The target is a TetR family transcriptional regulator from Streptococcus gallolyticus.

Target sequence: MGVYEVARKNRKKAIRDSFWKLYKIKEINRITVSEIAELAGIHRVSFYRYYQDVYQVLEEIESELLNQLAELDLSQIDQIDGLTALGYQIFNLIRNNNDYLYILLKEQKDFEFKKKFYSFFEQKIQLLFQEEGTNNSSLQESMKKLTSHLIVECFISCATNKNLTFEDLETYILGIMSDGFYQTLANQFALKNIIKPS

Starting minibinder: GRRQFRFFFIAFFALDVAAIQYDLGDISADELREFLDDLEDELDRRDDDDDDDAEIRSLRRRLRSRIEFIRERIRRR

Backbone model:
């Protein structure tokens, strides 16, 4: 990677970090290019070398998260070892993106990003059912939506509680197969957010 | 084969979420009962096809037991 590419990457990072500081505390329509530029230590003209507007900065952050999500392989749930391997990949994704996920899924009113996040898991679960050959489309739709909702609420809960470990998550997965969701939640996680509708 | 495990794993998650939604008032007893009926019909269909694996038989028994537990909660309202 050349010197120009590194310098460009560093400038984009400074802009994104400055945008993110503002996005944590106010709605996107109240964030100005001038505010971002001031925080990033650049001229406003320099902002426009990288982005057309403030919304494009957010879109880039969201796209990077969705690209990481797209790398998950849900077909691993064919057995318990594969399920725990998938759980580990999900846990690392959450921890690597903790502040982004909490803000985007819980705090901000970015309805379109939240829909994309839910739709990813719905699509993946639907593909798994196509491989199973089940004939009851109403049952599949219900199972798809309910399970996707659970997964997203787990993401939010893990993003809010940085003290949770992968061992906690693994125990939850195994508990579902044994004791069920209610008892597992009571024992392992403060997952009261999963009980509340999103 | 192993794809049967996917069904039972997802079914355990979906069943418990549906029960929570009923407890919270997000779905009606009729809606929950319809889901339970659909799930049990699918289990009945799979009984003829999938009984060669002891792990799958154990998962099926546990899922049926959990379905009945939830049905009893609805009856006691």
């Amino acid at each position: 990677m050349g010197v120009y590419e590194v310098a460009r990457k560093n400038r984009k990072k400074a802009i994104r970090d400055s945008f993110w500081k503002l996005y944590k505390i106010k709605e996107i329509n109240r964030i100005t290019v001038s505010e971002i530029a001031e925080l990033a230590g650049i001229h406003r003209v320099s902002f426009y070398r990288y982005y057309q507007d403030v919304y494009q900065v957010l879109e880039e952050i969201e796209s990077e998260l969705l690209n990481q999500l797209a790398e998950l392989d849900l077909s691993q749930i064919d057995q318990i070892d594969g399920l725990t391997a998938l759980g580990y990949q999900i846990f690392n994704l959450i921890r690597n993106n903790n502040d982004y996920l909490y803000i985007l899924l819980k705090e901000q009113k970015d309805f379109e990003f939240k829909k994309k996040f839910y739709s990813f898991f719905e699509q993946k679960i639907q593909l798994l059912f196509q491989e199973e050959g089940t004939n009851n489309s109403s049952l599949q739709e219900s199972m798809k939506k309910l399970t996707s909702h659970l997964i997203v609420e787990c993401f939010i809960s893990c993003a809010t509680n940085k003290n949770l470990t992968f061992e906690d998550l693994e125990t939850y997965i195994l508990g579902i197969m044994s004791d069920g969701f209610y008892q597992t939640l009571a024992n392992q996680f403060a997952l009261k957010n999963i009980i509340k509708p999103s | 084969g192993r794809r049967q495990f996917r069904f039972f794993f997802i079914a355990f998650f979906a069943l418990d979420v549906a029960a929570i939604q009923y407890d919270l008032g997000d779905i009606s007893a009729d809606e929950l009962r319809e889901f339970l009926d659909d799930l049990e019909d699918e289990l009945d269909r799979r009984d003829d096809d999938d009984d060669d694996d002891a792990e799958i038989r154990s998962l099926r028994r546990r899922l049926r037991s959990r379905i009945e537990f939830i049905r009893e909660r609805i009856r006691r309202r």

All structures and effects on binding described here are computed estimates, untested by experiment.

## D16Q

What happens when the binder's Asp16 becomes neutral glutamine? This first-helix residue rests against the target's Gly180 and Phe181 and hydrogen bonds to the Phe181 backbone.

The modelled interaction gets weaker, and the substitution is dropped. The variant has no reliable placement, so the cause is unclear; in this setting, the longer side chain may disturb the local fit.

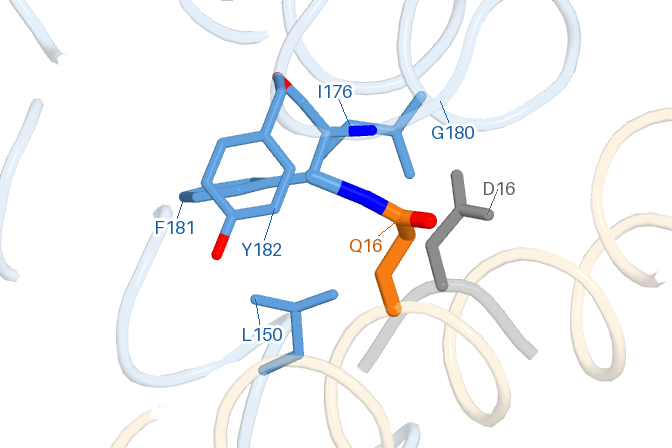
D16Q near the target's Gly180 and Phe181, with the old side chain gray, the new one orange and target residues blue. These views use one predicted model apiece and draw its polar contacts as dashes; the discussion ignores those that don't recur across predictions.

## L59I

Does the branching of a side chain matter? Leu59, in the binder's third helix, touches the target's Met177, and L59I moves its branch closer to the backbone.

Predicted binding is reduced, so leucine stays. The model cannot dock this variant with confidence. Isoleucine may suit the helix or its packing less well.

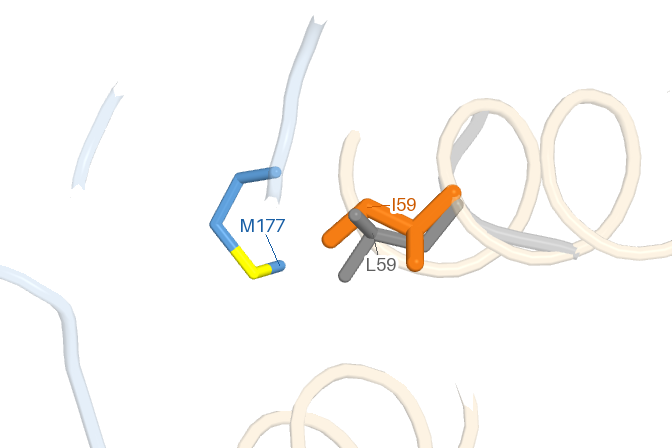
L59I, overlaid on the parent's pose, beside the target's Met177.

## F13A

What does removing an aromatic ring do? The binder's Phe13 lies against the target's Leu150 and Ile176.

With F13A, the modelled interaction gets much stronger, and this variant becomes the parent sequence. Alanine only grazes the target's Thr147, Leu150 and Ile176, but the binder's Phe9 and Phe12 now reach Ile176. Although the binder's Asp16 loses its hydrogen bond and Ile20 its contact with the target's Phe181, the helix probably seats better without the bulky ring.

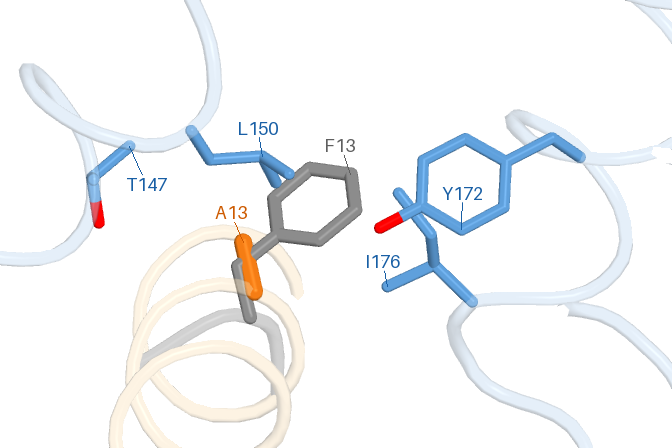
F13A among the target's Thr147, Leu150 and Ile176.

## R2M and R66K

How does the binder respond to replacing two arginines? Its Arg2 touches the target's Asp78, while its Arg66 hydrogen bonds to the backbone of the target's Ile176 and Ser178.

The variant is far less likely to bind, by the model, and is discarded. No dependable pose emerges. Losing a positive charge beside Asp78 may hurt, but the two effects cannot be separated.

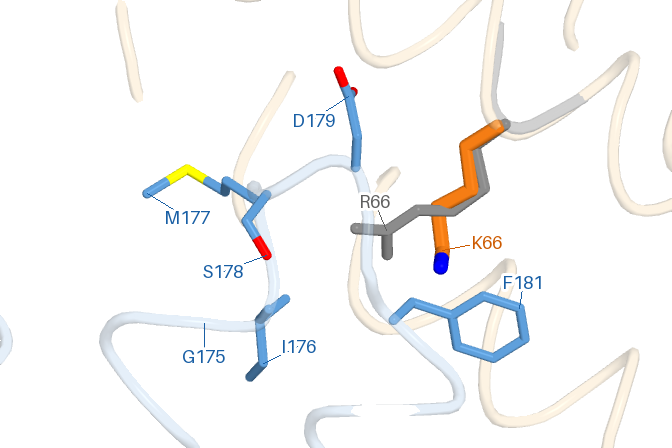
R66K, overlaid on the parent's pose, near the target's Ile176 and Ser178.

## R3A and F9I

What if two first-helix side chains shrink? The binder's Arg3 touches the target's Glu131, and its Phe9 meets the hydrophobic Ile77, Leu83, Ile176 and Met177.

Predicted binding is sharply reduced, and neither substitution is kept. The binder's position becomes uncertain. Removing a charge near Glu131 could be responsible, as could isoleucine's particular shape.

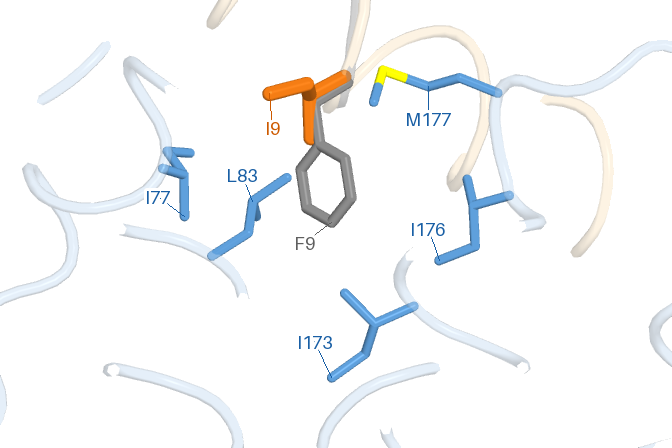
F9I, overlaid on the parent's pose, with the target's Ile77, Leu83, Ile176 and Met177.

## A11W and R73L

What does added hydrophobic character do here? The binder's Ala11 brushes the target's Met143, and its Arg73 both leans on and hydrogen bonds to the target's Tyr182.

The modelled interaction gets much weaker, with no trustworthy pose, so the parent sequence stands. Tryptophan may be too large for its site, and leucine's side chain cannot form hydrogen bonds.

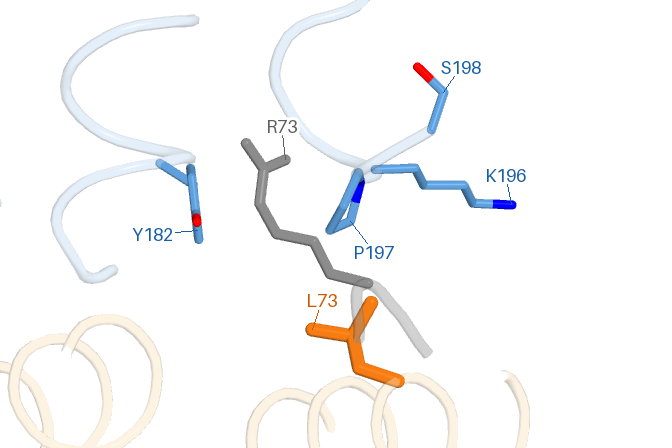
R73L beside the target's Tyr182.

## F12V and R73Y

Can the binder give up one ring and gain another? Its Phe12 covers the target's Ile176 and Met177, while its Arg73 is bonded to the target's Tyr182.

By the model, this variant is much less likely to bind, and it is set aside. Its placement is unresolved. Valine may be too short to cover the hydrophobic pair, though both variants lacking Arg73 have now fared poorly.

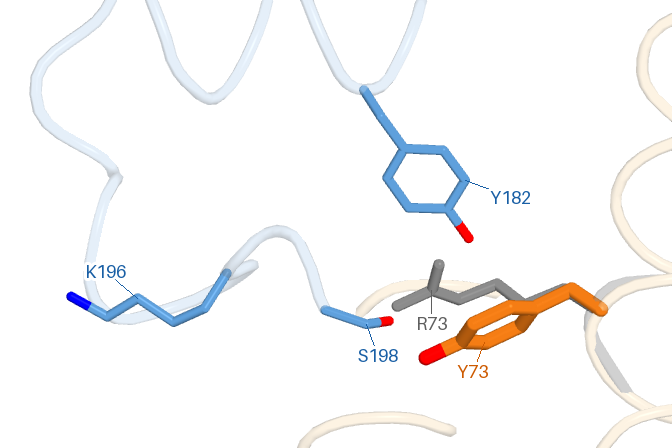
R73Y, overlaid on the parent's pose, beside the target's Tyr182.

## R62M

Does the charge at binder position 62 matter? Arg62 hydrogen bonds to the backbone of the target's Met177 and touches Asp179.

Predicted binding is essentially unchanged with R62M, and arginine is retained. Methionine settles against the target's Met177, so a hydrophobic contact may compensate for the polar one.

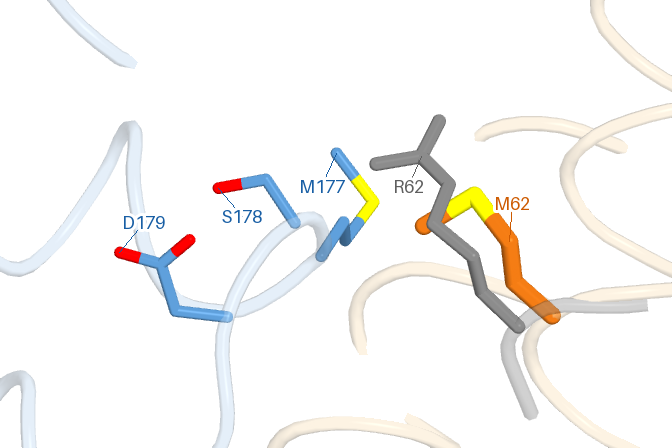
R62M near the target's Met177 and Asp179.

## A13G and R66H

What follows from trimming position 13 further while changing position 66? The binder's Ala13 lightly touches the target's Thr147, Leu150 and Ile176, and its Arg66 bonds to the target backbone at Ile176 and Ser178.

A large drop in predicted binding rules out the pair. The model finds no convincing arrangement. Glycine could destabilize the main binding helix, although histidine may contribute too.

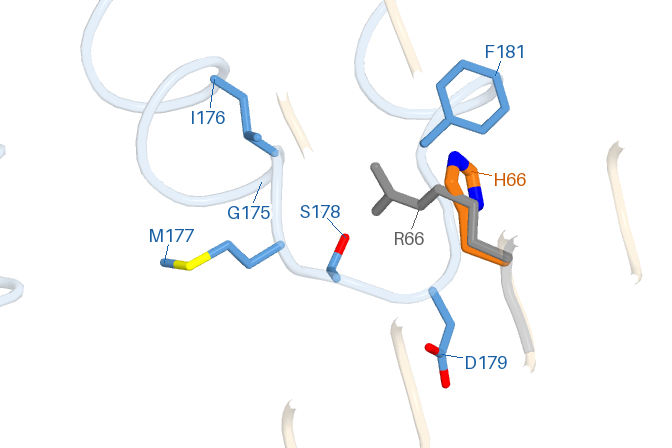
R66H, overlaid on the parent's pose, near the target's Ile176 and Ser178.

## A14S and Q21L

How does adding one polar group and removing another play out? The binder's Ala14 sits against the target's Met143 and Leu146, and its Gln21 skims Leu146 and His149.

Predicted binding is improved, and both substitutions enter the parent sequence. Ser14 keeps alanine's contacts, Leu21 only brushes the target's Leu146, and the binder's Phe9 loses touch with the target's Ile77. These contacts do not explain the gain.

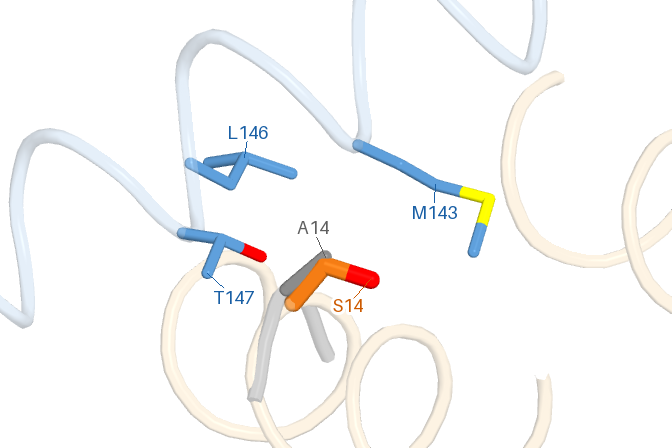
A14S with the target's Met143, Leu146 and Thr147.

## D16Q and R66G

How does D16Q behave in the current background, paired with R66G? The binder's Asp16 now simply touches the target's Phe181, and its Arg66 bonds to the backbone of the target's Asp179.

The modelled interaction gets stronger, and both are carried forward. Gln16 lightly meets the target's Tyr172, Phe181, Tyr182 and Leu185, while Gly66 grazes Phe181. The binder's Ser14 gains hydrogen bonds to the target's Thr147 and Met143 backbone, and its Arg62 contacts the target's Asp179.

Arg66 is evidently dispensable here. Its removal, or the earlier substitutions, may let the binder settle in a way that suits glutamine.

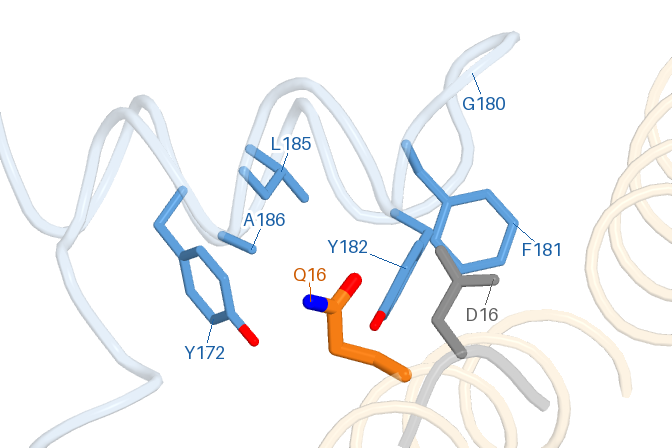
D16Q among the target's Tyr172, Phe181, Tyr182 and Leu185.

## F9V and V17S

What happens when two hydrophobic side chains get smaller? The binder's Phe9 currently touches the target's Ile77, Leu83, Ile176 and Met177, and its Val17 touches Leu146 and Leu150.

This variant is more likely to bind, by the model, and becomes the parent sequence. Val9 keeps the target's Ile77 and Leu83. Ser17 stays against the target's Leu146 and hydrogen bonds to its backbone and to His149. The binder's Ala13 now nestles against the target's Thr147, and its Gln16 against Leu150 and Ile176.

Less bulk plus new polar contacts may seat the helix better, outweighing the loss of the binder's Ser14 hydrogen bonds and its Leu59 contact. Neither substitution can be credited alone.

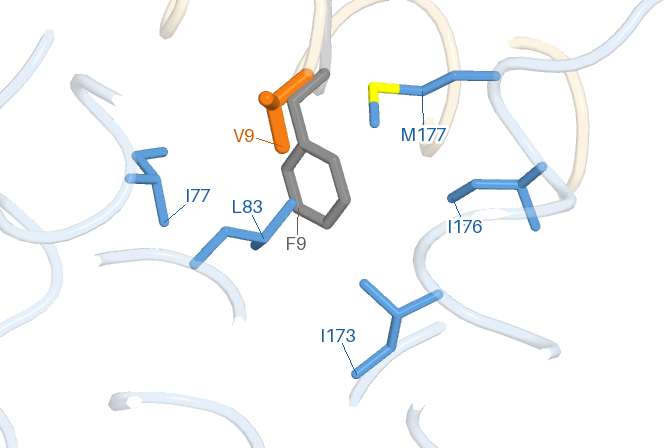
F9V with the target's Ile77, Leu83, Ile176 and Met177.

## I10T and F12R

What do polar side chains do at positions 10 and 12? The binder's Ile10 contacts the target's Ile77, Ile125, Phe129 and Met143, with a backbone hydrogen bond to Thr147. Its Phe12 covers the target's Ile176 and Met177.

Predicted binding falls steeply, and the variant is rejected. No reliable complex forms in the model, probably because these hydrophobic surfaces are poorly matched by a hydroxyl or a charge.

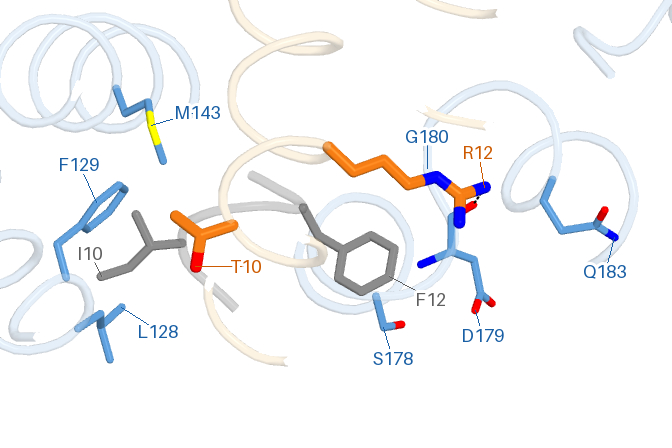
I10T and F12R with nearby target residues, including Phe129, Met143 and Asp179.

## R2K and R6M

Can lysine and methionine stand in for arginines? The binder's Arg2 touches the target's Asp78. Its Arg6 forms salt bridges with the target's Asp78 and Glu131, lies along Ile77 and Leu128, and bonds to the Leu128 backbone.

The modelled interaction becomes far weaker, so both arginines stay. Lys2 makes no lasting contact, and Met6 keeps only the target's Leu128. The pose shifts: the binder's Phe12 picks up the target's Phe181, while its Phe5 leaves Ile77, Asp78 and Gln79. The lost salt bridges probably helped anchor this end of the helix.

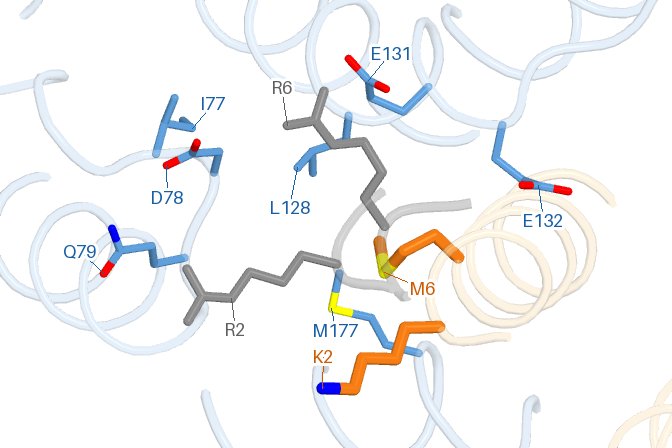
R6M and R2K near the target's Asp78, Leu128 and Glu131.

## R2E and D23N

What about reversing one charge and neutralizing another? The binder's Arg2 touches the target's Asp78, while its Asp23 has no consistent partner.

Predicted binding is greatly reduced, and the parent sequence is kept. Asn23 reaches the target's Phe189 and bonds to the Gln188 backbone, but Glu2 only skims Asp78 and Gln79. The binder's Phe5 again loses the target's Ile77, Asp78 and Gln79. Repulsion between glutamate and Asp78 is a plausible cause.

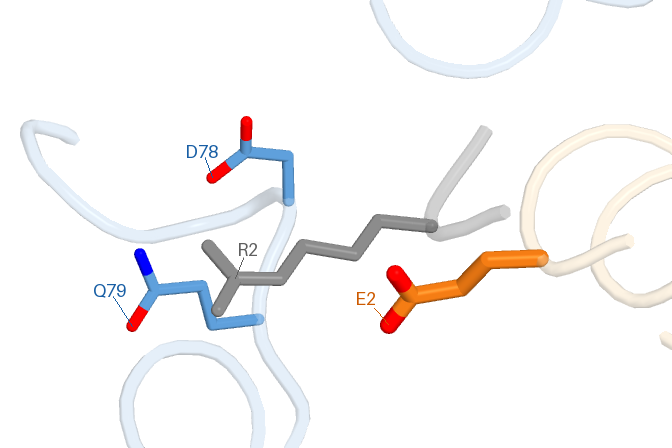
R2E beside the target's Asp78 and Gln79.

## What this target wants

The best design carries F9V, F13A, A14S, D16Q, V17S, Q21L and R66G. Its modelled interface is confident, and predicted binding is greatly improved over the start.

Final sequence: GRRQFRFFVIAFASLQSAAILYDLGDISADELREFLDDLEDELDRRDDDDDDDAEIRSLRRRLRSGIEFIRERIRRR

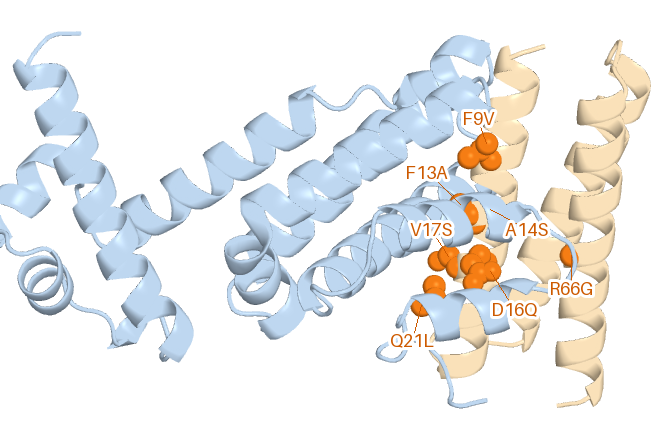
The final complex, with the target pale blue, the binder pale orange and substituted side chains as orange spheres.

The predictions favor a first helix with arginines at binder positions 2 and 6, facing the target's acidic patch at Asp78 and Glu131. Hydrophobic side chains follow: the binder's Phe5 and Val9 by the target's Ile77, Ile10 by Phe129 and Met143, and Phe12 over Ile176 and Met177. On the second helix, the binder's Phe35 and Leu39 cover the target's Leu139, and its Arg46 pairs with Glu132, though none of these was varied.

Midway along the first helix, the predictions favor little bulk, with alanine at position 13 as the clearest case. Small serines fit at 14 and 17, the latter bonding to the target's His149, and the binder's Gln16 ends up bonded to the target's Tyr172.

The model argues against a ring at binder position 13 and isoleucine at 59. On evidence from paired substitutions, it also disfavors glycine at 13, polar side chains at 10 and 12, and the loss of positive charge facing the target's Asp78.